User: What is the target?

Expert: It is a bacterial ABM domain-containing protein, possibly one domain of a longer chain.

Target sequence: MAATYLNNVRVRCKEGCEDKFIAETKQWVNPEGMLDAYWAKTGERSYCFVGLWESEEKLVAARPVMIEHLNRVREFFEELSPDLGVTDPVSGSVVTHKA

User: Where is the site, and what about this starting minibinder? SEAKEILLQLSVRLVFLRPDGSGPPPPEDVELPFFNEILSKIEKGLKVGSPEEKKIFQRKYNKVLQKKENYIEEYKEYMKEKEKEEKENQ

The two are predicted to dock like this:
């Protein structure tokens, strides 16, 4: 099934926390409606999450579980910025899918 | 500090705010409580934060409130379209 919605989260790990963070990401279990989940290293101590979803409604229904999972790793993160613009997530409908 | 802890918890919750205008709006009985939970946590930050932290919390509050108001209007429009489509298909 092709994803119709995605969300993206950017984080920066505290010094010395990357291995613990990565280990926690390996315990991840996709909630209902999440088709794929990726964490990628995008820079120095910097990581990007991409979740691919059946629909926005499935993401919304999974919010409590997703928040709970992120809470388990939040202690490993340093604040990117006090400004909302830097820490705001990006999410949206898939407009093009090429496999 | 308590204010910094609140800011960290907000960053986790804000990850799941939908962008304005994308796709069908989520169900009202799920989305409004979610907005209200976030606003309540920001209000707590406004009480305990330093003057500089209060500026950050106020900015976050204003942004989230605007998203909530946009959602309310979007949801009303979406429901009008669904009702119109249902009548036309009868």
């Amino acid at each position: 099934m092709a994803a119709t919605y995605l969300n993206n989260v950017r984080v920066r790990c505290k010094e010395g926390c990357e291995d613990k963070f990565i280990a926690e990401t390996k315990q991840w279990v996709n909630p209902e409606g999440m088709l794929d989940a990726y964490w990628a290293k995008t820079g120095e101590r910097s990581y990007c999450f991409v979740g691919l979803w059946e629909s926005e409604e499935k993401l919304v229904a999974a919010r409590p579980v997703m928040i709970e999972h992120l809470n388990r790793v939040r202690e490993f993160f340093e604040e990117l910025s006090p400004d909302l613009g830097v820490t705001d997530p990006v999410s949206g409908s898939v407009v093009t899918h090429k496999a | 500090s308590e204010a910094k802890e609140i800011l960290l918890q907000l960053s986790v919750r804000l990850v799941f705010l939908r962008p304005d205008g994308s796709g069908p709006p989520p169900p009202e009985d799920v989305e409004l409580p979610f907005f209200n939970e976030i606003l309540s946590k920001i209000e707590k930050g406004l009480k305990v934060g330093s003057p500089e932290e209060k500026k950050i919390f106020q900015r976050k509050y204003n942004k989230v409130l605007q998203k909530k108001e946009n959602y309310i209007e979007e949801y009303k429009e979406y429901m009008k379209e669904k009702e119109k489509e249902e009548k036309e298909n009868q």

Expert: The site spans a helical face from target Glu56 to Arg74, neighboring strands including Val9 and Pro89, and the loop from Pro82 to Thr87. The binder's first helix lies across it, supported by a loop and two more helices. All structures and binding outcomes here come from computation rather than measurement.

User: What happens with Val15 to Met and Phe16 to Leu in the binder's first helix, plus Arg18 to Ala in the following loop?

Expert: The mutant is a large predicted loss against the starting design. Met15 keeps valine's partners, target Val9, Leu70 and Pro89, but the smaller Leu16 no longer reaches Leu70. Ala18 gives up the salt bridge to target Glu56. Either missing contact could matter.

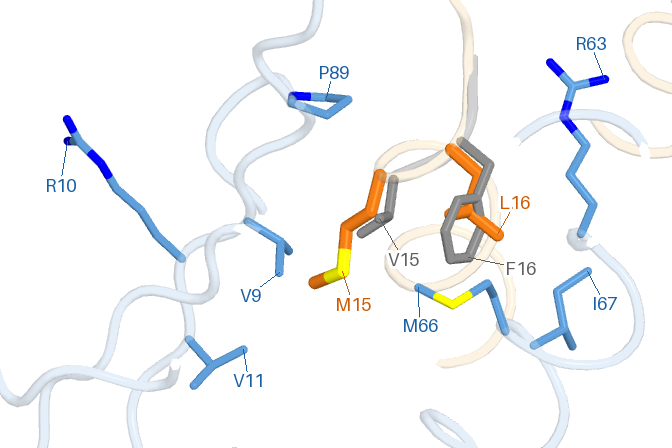
Phe16 to Leu and Val15 to Met near target Val9, Arg63, Met66, Ile67 and Pro89, with old side chains gray, new ones orange and target residues blue. These views use one predicted model apiece and draw its polar contacts as dashes; the text follows the consensus of the predictions, so the two can differ.

User: How about Leu14 to Ile, Val15 to Gln and Arg18 to Gly?

Expert: This ranks far worse, with no reliable binding arrangement. Leu14 only grazes the target, so the likelier causes are a polar glutamine in Val15's hydrophobic patch and the removal of Arg18's charge.

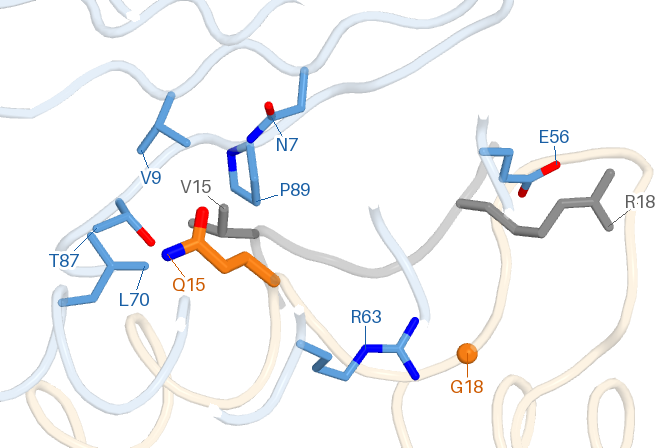
Val15 to Gln and Arg18 to Gly near target Val9, Glu56, Leu70 and Pro89.

User: And Leu14 to Asp, with Arg59 to Tyr in the third helix?

Expert: They are predicted to impair binding severely, and the binder's placement becomes uncertain. The original residues only brush target Pro89 and Asp83, respectively, so contacts explain little. Aspartate may destabilize the first helix.

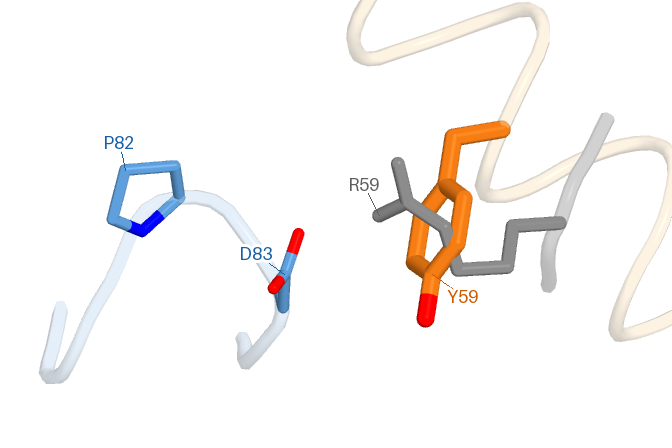
Arg59 to Tyr beside target Pro82 and Asp83.

User: What about Glu5 to Phe in the first helix and Val30 to Ser in the second?

Expert: The pair is expected to hurt badly, leaving no dependable pose. Phenylalanine cannot replace Glu5's salt bridge to target Arg74. Val30 hardly meets target Val60, though serine could weaken the binder's own packing.

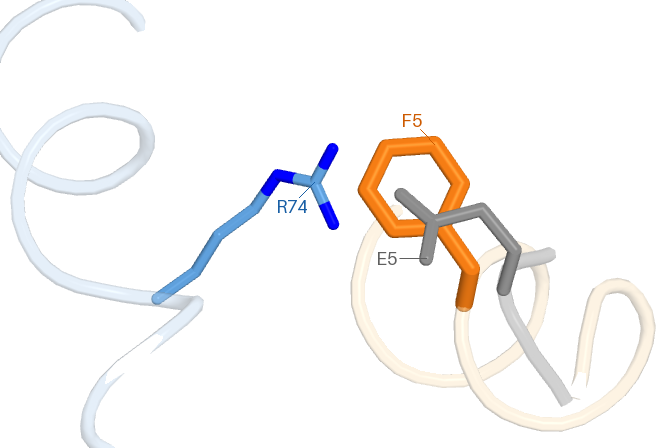
Glu5 to Phe near target Arg74, overlaid on the earlier design's pose.

User: What do Gln9 to Tyr and Phe16 to Asp do?

Expert: They bring a large predicted loss and an unresolved interface. Gln9 is peripheral, whereas Phe16 nestles among target Arg63, Met66, Ile67 and Leu70. Putting a carboxylate on that mostly hydrophobic surface is probably costly.

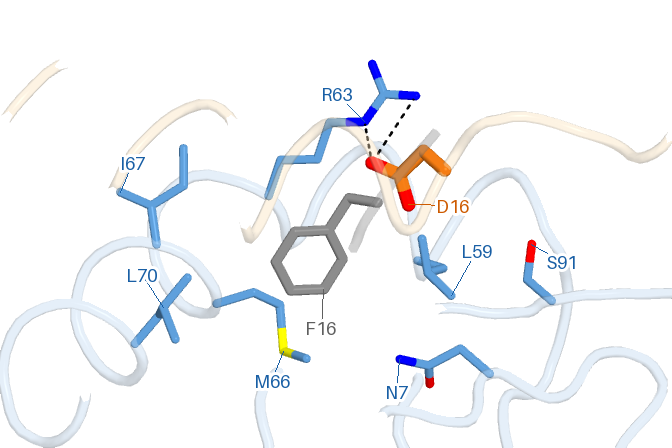
Phe16 to Asp among target Arg63, Met66, Ile67 and Leu70.

User: How do Leu8 to Glu in the first helix and Pro26 to Leu in the loop fare?

Expert: They are predicted to improve binding, and both carry forward. Leu8 simply rests against target Arg74, while Glu8 adds a salt bridge to it and touches target Val86. Leu26 keeps target Val60 and reaches Glu57. Binder Ser11 also gains hydrogen bonds to target Leu84, Val86 and Thr87. Charge pairing is a plausible cause, though neither mutation is isolated.

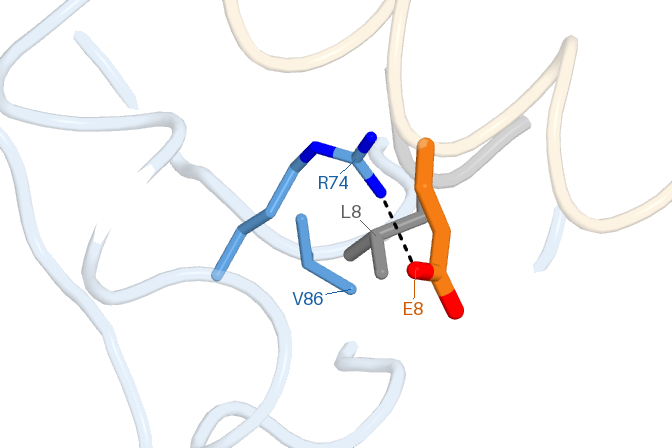
Leu8 to Glu beside target Arg74 and Val86.

User: From there, what about Glu8 to Gln, Val15 to Arg and, in the loop, Pro19 to His?

Expert: The mutant ranks far below the best design so far and has no trustworthy pose. Gln8 removes a charge facing target Arg74, while Arg15 brings a long, charged side chain to valine's hydrophobic site. Pro19 has little target contact to lose.

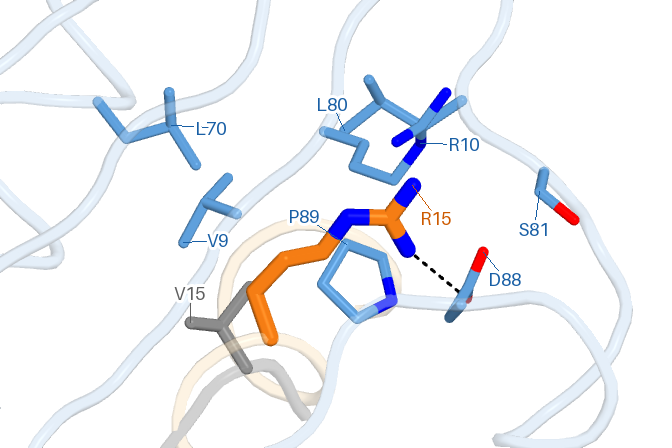
Val15 to Arg near target Val9, Leu70 and Pro89.

User: And Leu26 to Phe, Phe34 to Ile in the second helix and Lys60 to Glu in the third?

Expert: Binding is expected to suffer greatly, with no clear placement. Phe26 adds bulk near target Val60, and Ile34 removes a ring lying against target Arg63 and Ile67. Lys60 hydrogen-bonds to the backbone of target Asp83, whose charge might repel a glutamate.

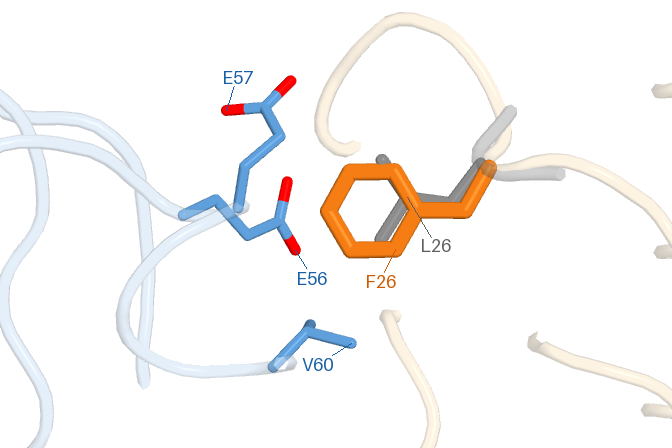
Leu26 to Phe near target Glu56, Glu57 and Val60, overlaid on the earlier design's pose.

User: What of Phe16 to Asn with Leu26 to Ala?

Expert: Here the predicted loss is large, and the pose is uncertain. Asparagine is neutral but small and polar, so it probably cannot replace the ring's packing from target Leu59 to Leu70. Ala26 also offers target Val60 less surface.

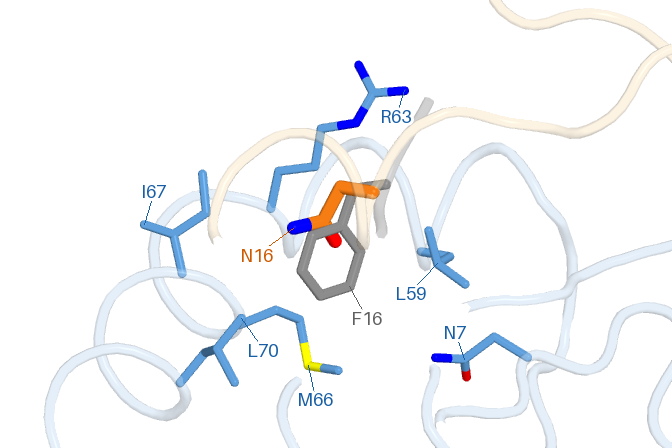
Phe16 to Asn among target Leu59, Arg63, Met66, Ile67 and Leu70.

User: How about Gln9 to Glu, Leu26 back to Pro and, in the second helix, Lys44 to Tyr?

Expert: This is a large predicted gain and becomes the best design so far, with all three retained. The mutated residues' contacts hardly explain it: Glu9 still only skims target Arg74, Pro26 keeps Val60 but loses Glu57, and position 44 has no stable target partner before or after.

Elsewhere, binder Arg18 now leans on target Val60, and binder Ser22 hydrogen-bonds to target Glu56 and Ser93. Proline may stiffen this loop, and Glu9 may add attraction to Arg74, but their contributions cannot be separated.

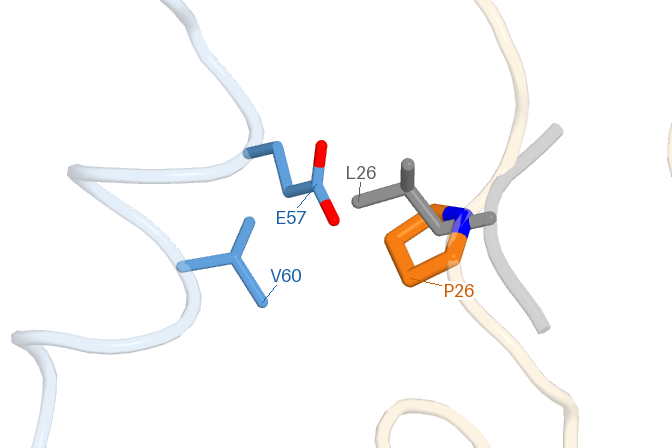
Leu26 to Pro beside target Glu57 and Val60.

User: What happens with Ser11 to Asp in the first helix, plus Arg18 to Ala and Ser22 to Leu in the loop?

Expert: Together they are predicted to impair binding heavily. Asp11 retains hydrogen bonds to target Val86 and Thr87 but loses others, including one to Leu84, perhaps because it cannot donate as a hydroxyl does. Target Glu56 loses both Arg18's salt bridge and Ser22's hydrogen bond.

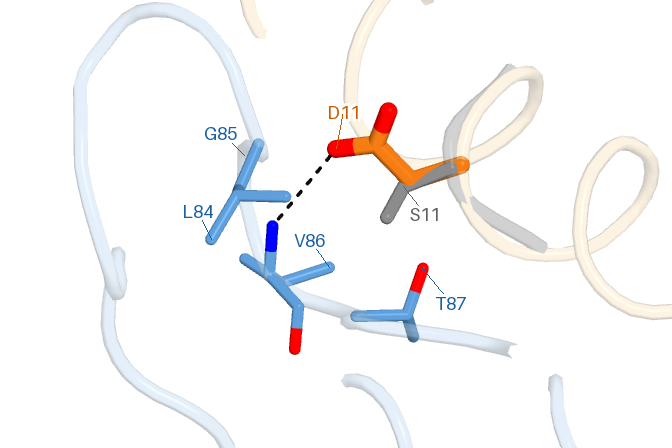
Ser11 to Asp beside target Leu84, Gly85, Val86 and Thr87.

User: And Val12 to Phe in the first helix, with Ser22 to Asp and Gly49 to Ala in loops?

Expert: That combination ranks much worse. Phe12 reaches target Phe77, Val86 and Thr87 but leaves Ile67. Binder Val15 loses target Leu70 and binder Glu5 loses its salt bridge, suggesting that the ring displaces the helix. Asp22 also forfeits serine's hydrogen bonds, while position 49 remains outside the interface.

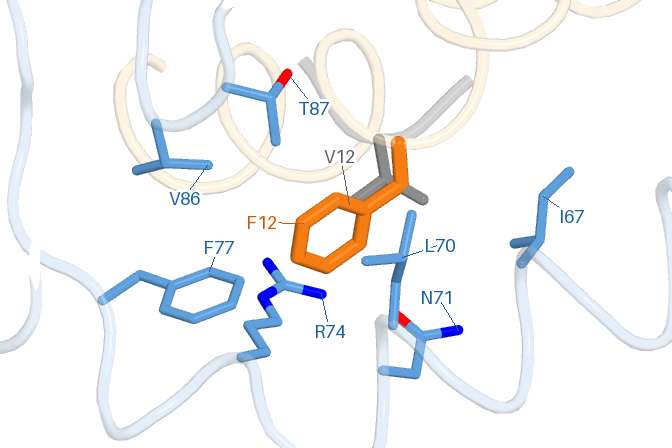
Val12 to Phe among target Ile67, Leu70, Arg74, Phe77 and Val86.

User: What about Glu9 to Ala, Arg13 to Lys and Leu14 to Pro, all in the first helix?

Expert: A large loss is predicted, with no convincing pose. Proline lacks the backbone hydrogen a helix needs, making it the main suspect. The mutant also removes a charge near target Arg74 and changes a side chain resting on target Ile67.

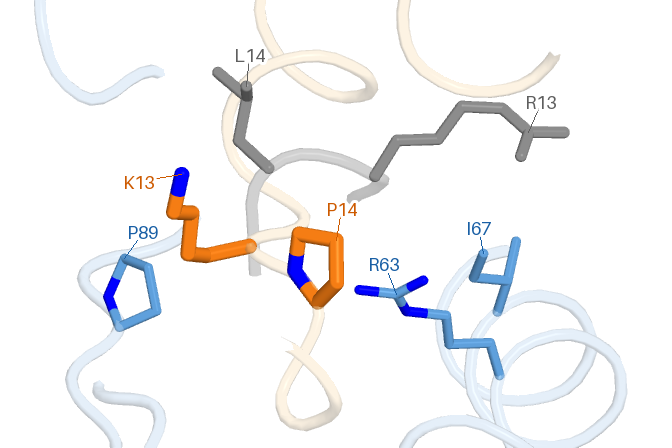
Arg13 to Lys and Leu14 to Pro near target Arg63, Ile67 and Pro89, overlaid on the earlier design's pose.

User: How do Val12 to Ala, Pro26 to Ser and, in the third helix, Ile56 to Tyr compare?

Expert: They are expected to hurt substantially, and no reliable complex emerges. Alanine may underfill Val12's space between target Ile67, Leu70, Asn71 and Arg74. Serine could loosen the loop at target Val60, and tyrosine may crowd target Pro82, which Ile56 touches.

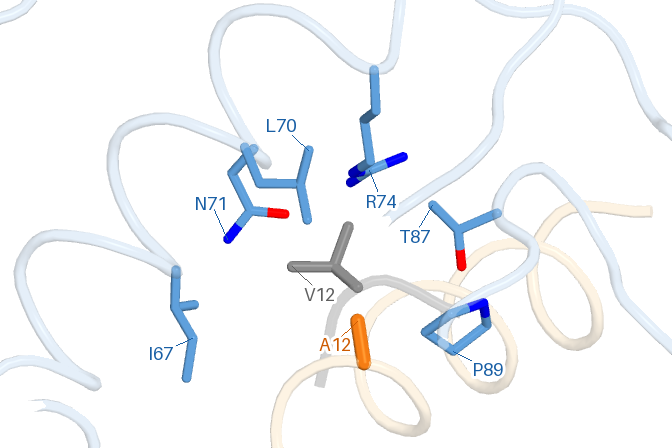
Val12 to Ala near target Ile67, Leu70, Asn71 and Arg74, overlaid on the earlier design's pose.

User: And Glu8 to Tyr with Phe34 to Glu?

Expert: The mutant ranks far worse. Tyr8 hydrogen-bonds to target Glu75's backbone, but the salt bridges from both Glu8 and Glu5 to target Arg74 disappear, as do Ser11's bonds to target Leu84 and Val86. Despite its complementary charge, Glu34 scarcely reaches target Arg63 and loses the ring's contact with Ile67.

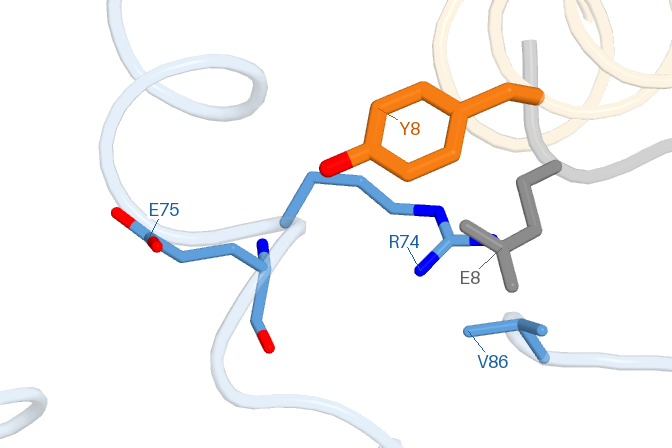
Glu8 to Tyr near target Arg74, Glu75 and Val86.

User: What about Ser11 to Gln and Val15 to Ile?

Expert: They are predicted to impair binding, though less drastically. Gln11 keeps a hydrogen bond to target Val86 but loses those to Leu84 and Thr87. Ile15 loses target Leu70, and binder Val12 loses target Ile67. The larger side chains may keep the helix from seating closely.

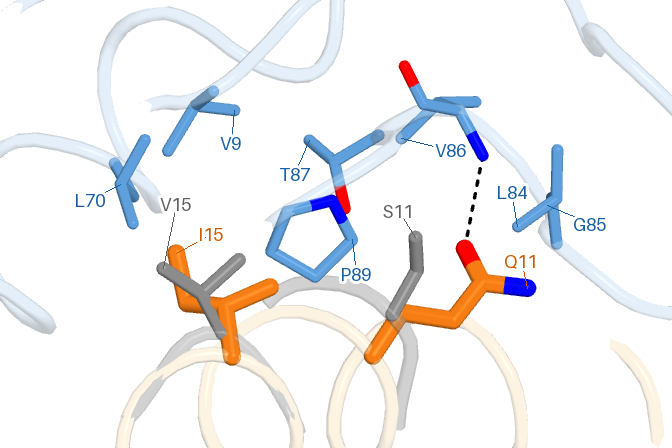
Val15 to Ile and Ser11 to Gln near target Val9, Leu70, Val86, Thr87 and Pro89.

User: Which design is best overall?

Expert: It carries Leu8 to Glu, Gln9 to Glu and Lys44 to Tyr, with the original Pro26 restored. It ranks far better than the start and has a confidently predicted interface.

Final sequence: SEAKEILEELSVRLVFLRPDGSGPPPPEDVELPFFNEILSKIEYGLKVGSPEEKKIFQRKYNKVLQKKENYIEEYKEYMKEKEKEEKENQ

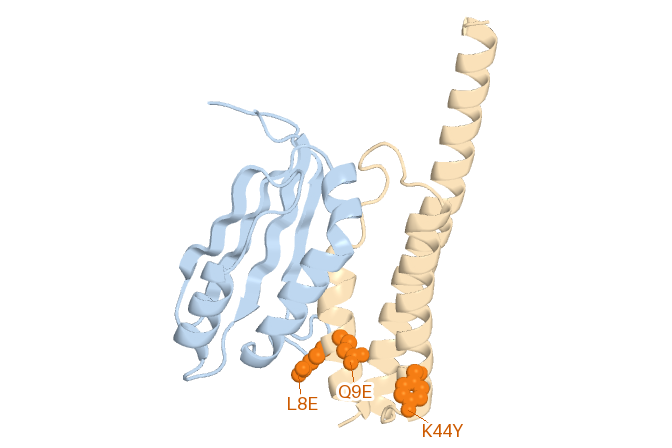
The final complex, with the target pale blue, the binder pale orange and side chains that differ from the start as orange spheres.

User: What does this target want from a binder?

Expert: Since the mutations come in groups, individual preferences are inferred. The predictions favor compact valines at binder positions 12 and 15 and an aromatic Phe16 over the hydrophobic patch around target Ile67 and Leu70, with Phe34 alongside.

Around that core, they favor acidic Glu5 and Glu8 facing target Arg74, Glu31 facing Arg63, and a small Ser11 hydroxyl against the Leu84 to Thr87 loop. Binder Arg18 and Ser22 engage target Glu56, Pro26 covers Val60, and Ile56, Arg59 and Lys60 meet Pro82 and Asp83.

They disfavor polar or charged residues at 15 and 16, extra bulk at 11, 12 or 15, shrinking Val12, proline within the first helix, and giving up the salt bridges to target Arg74 and Glu56.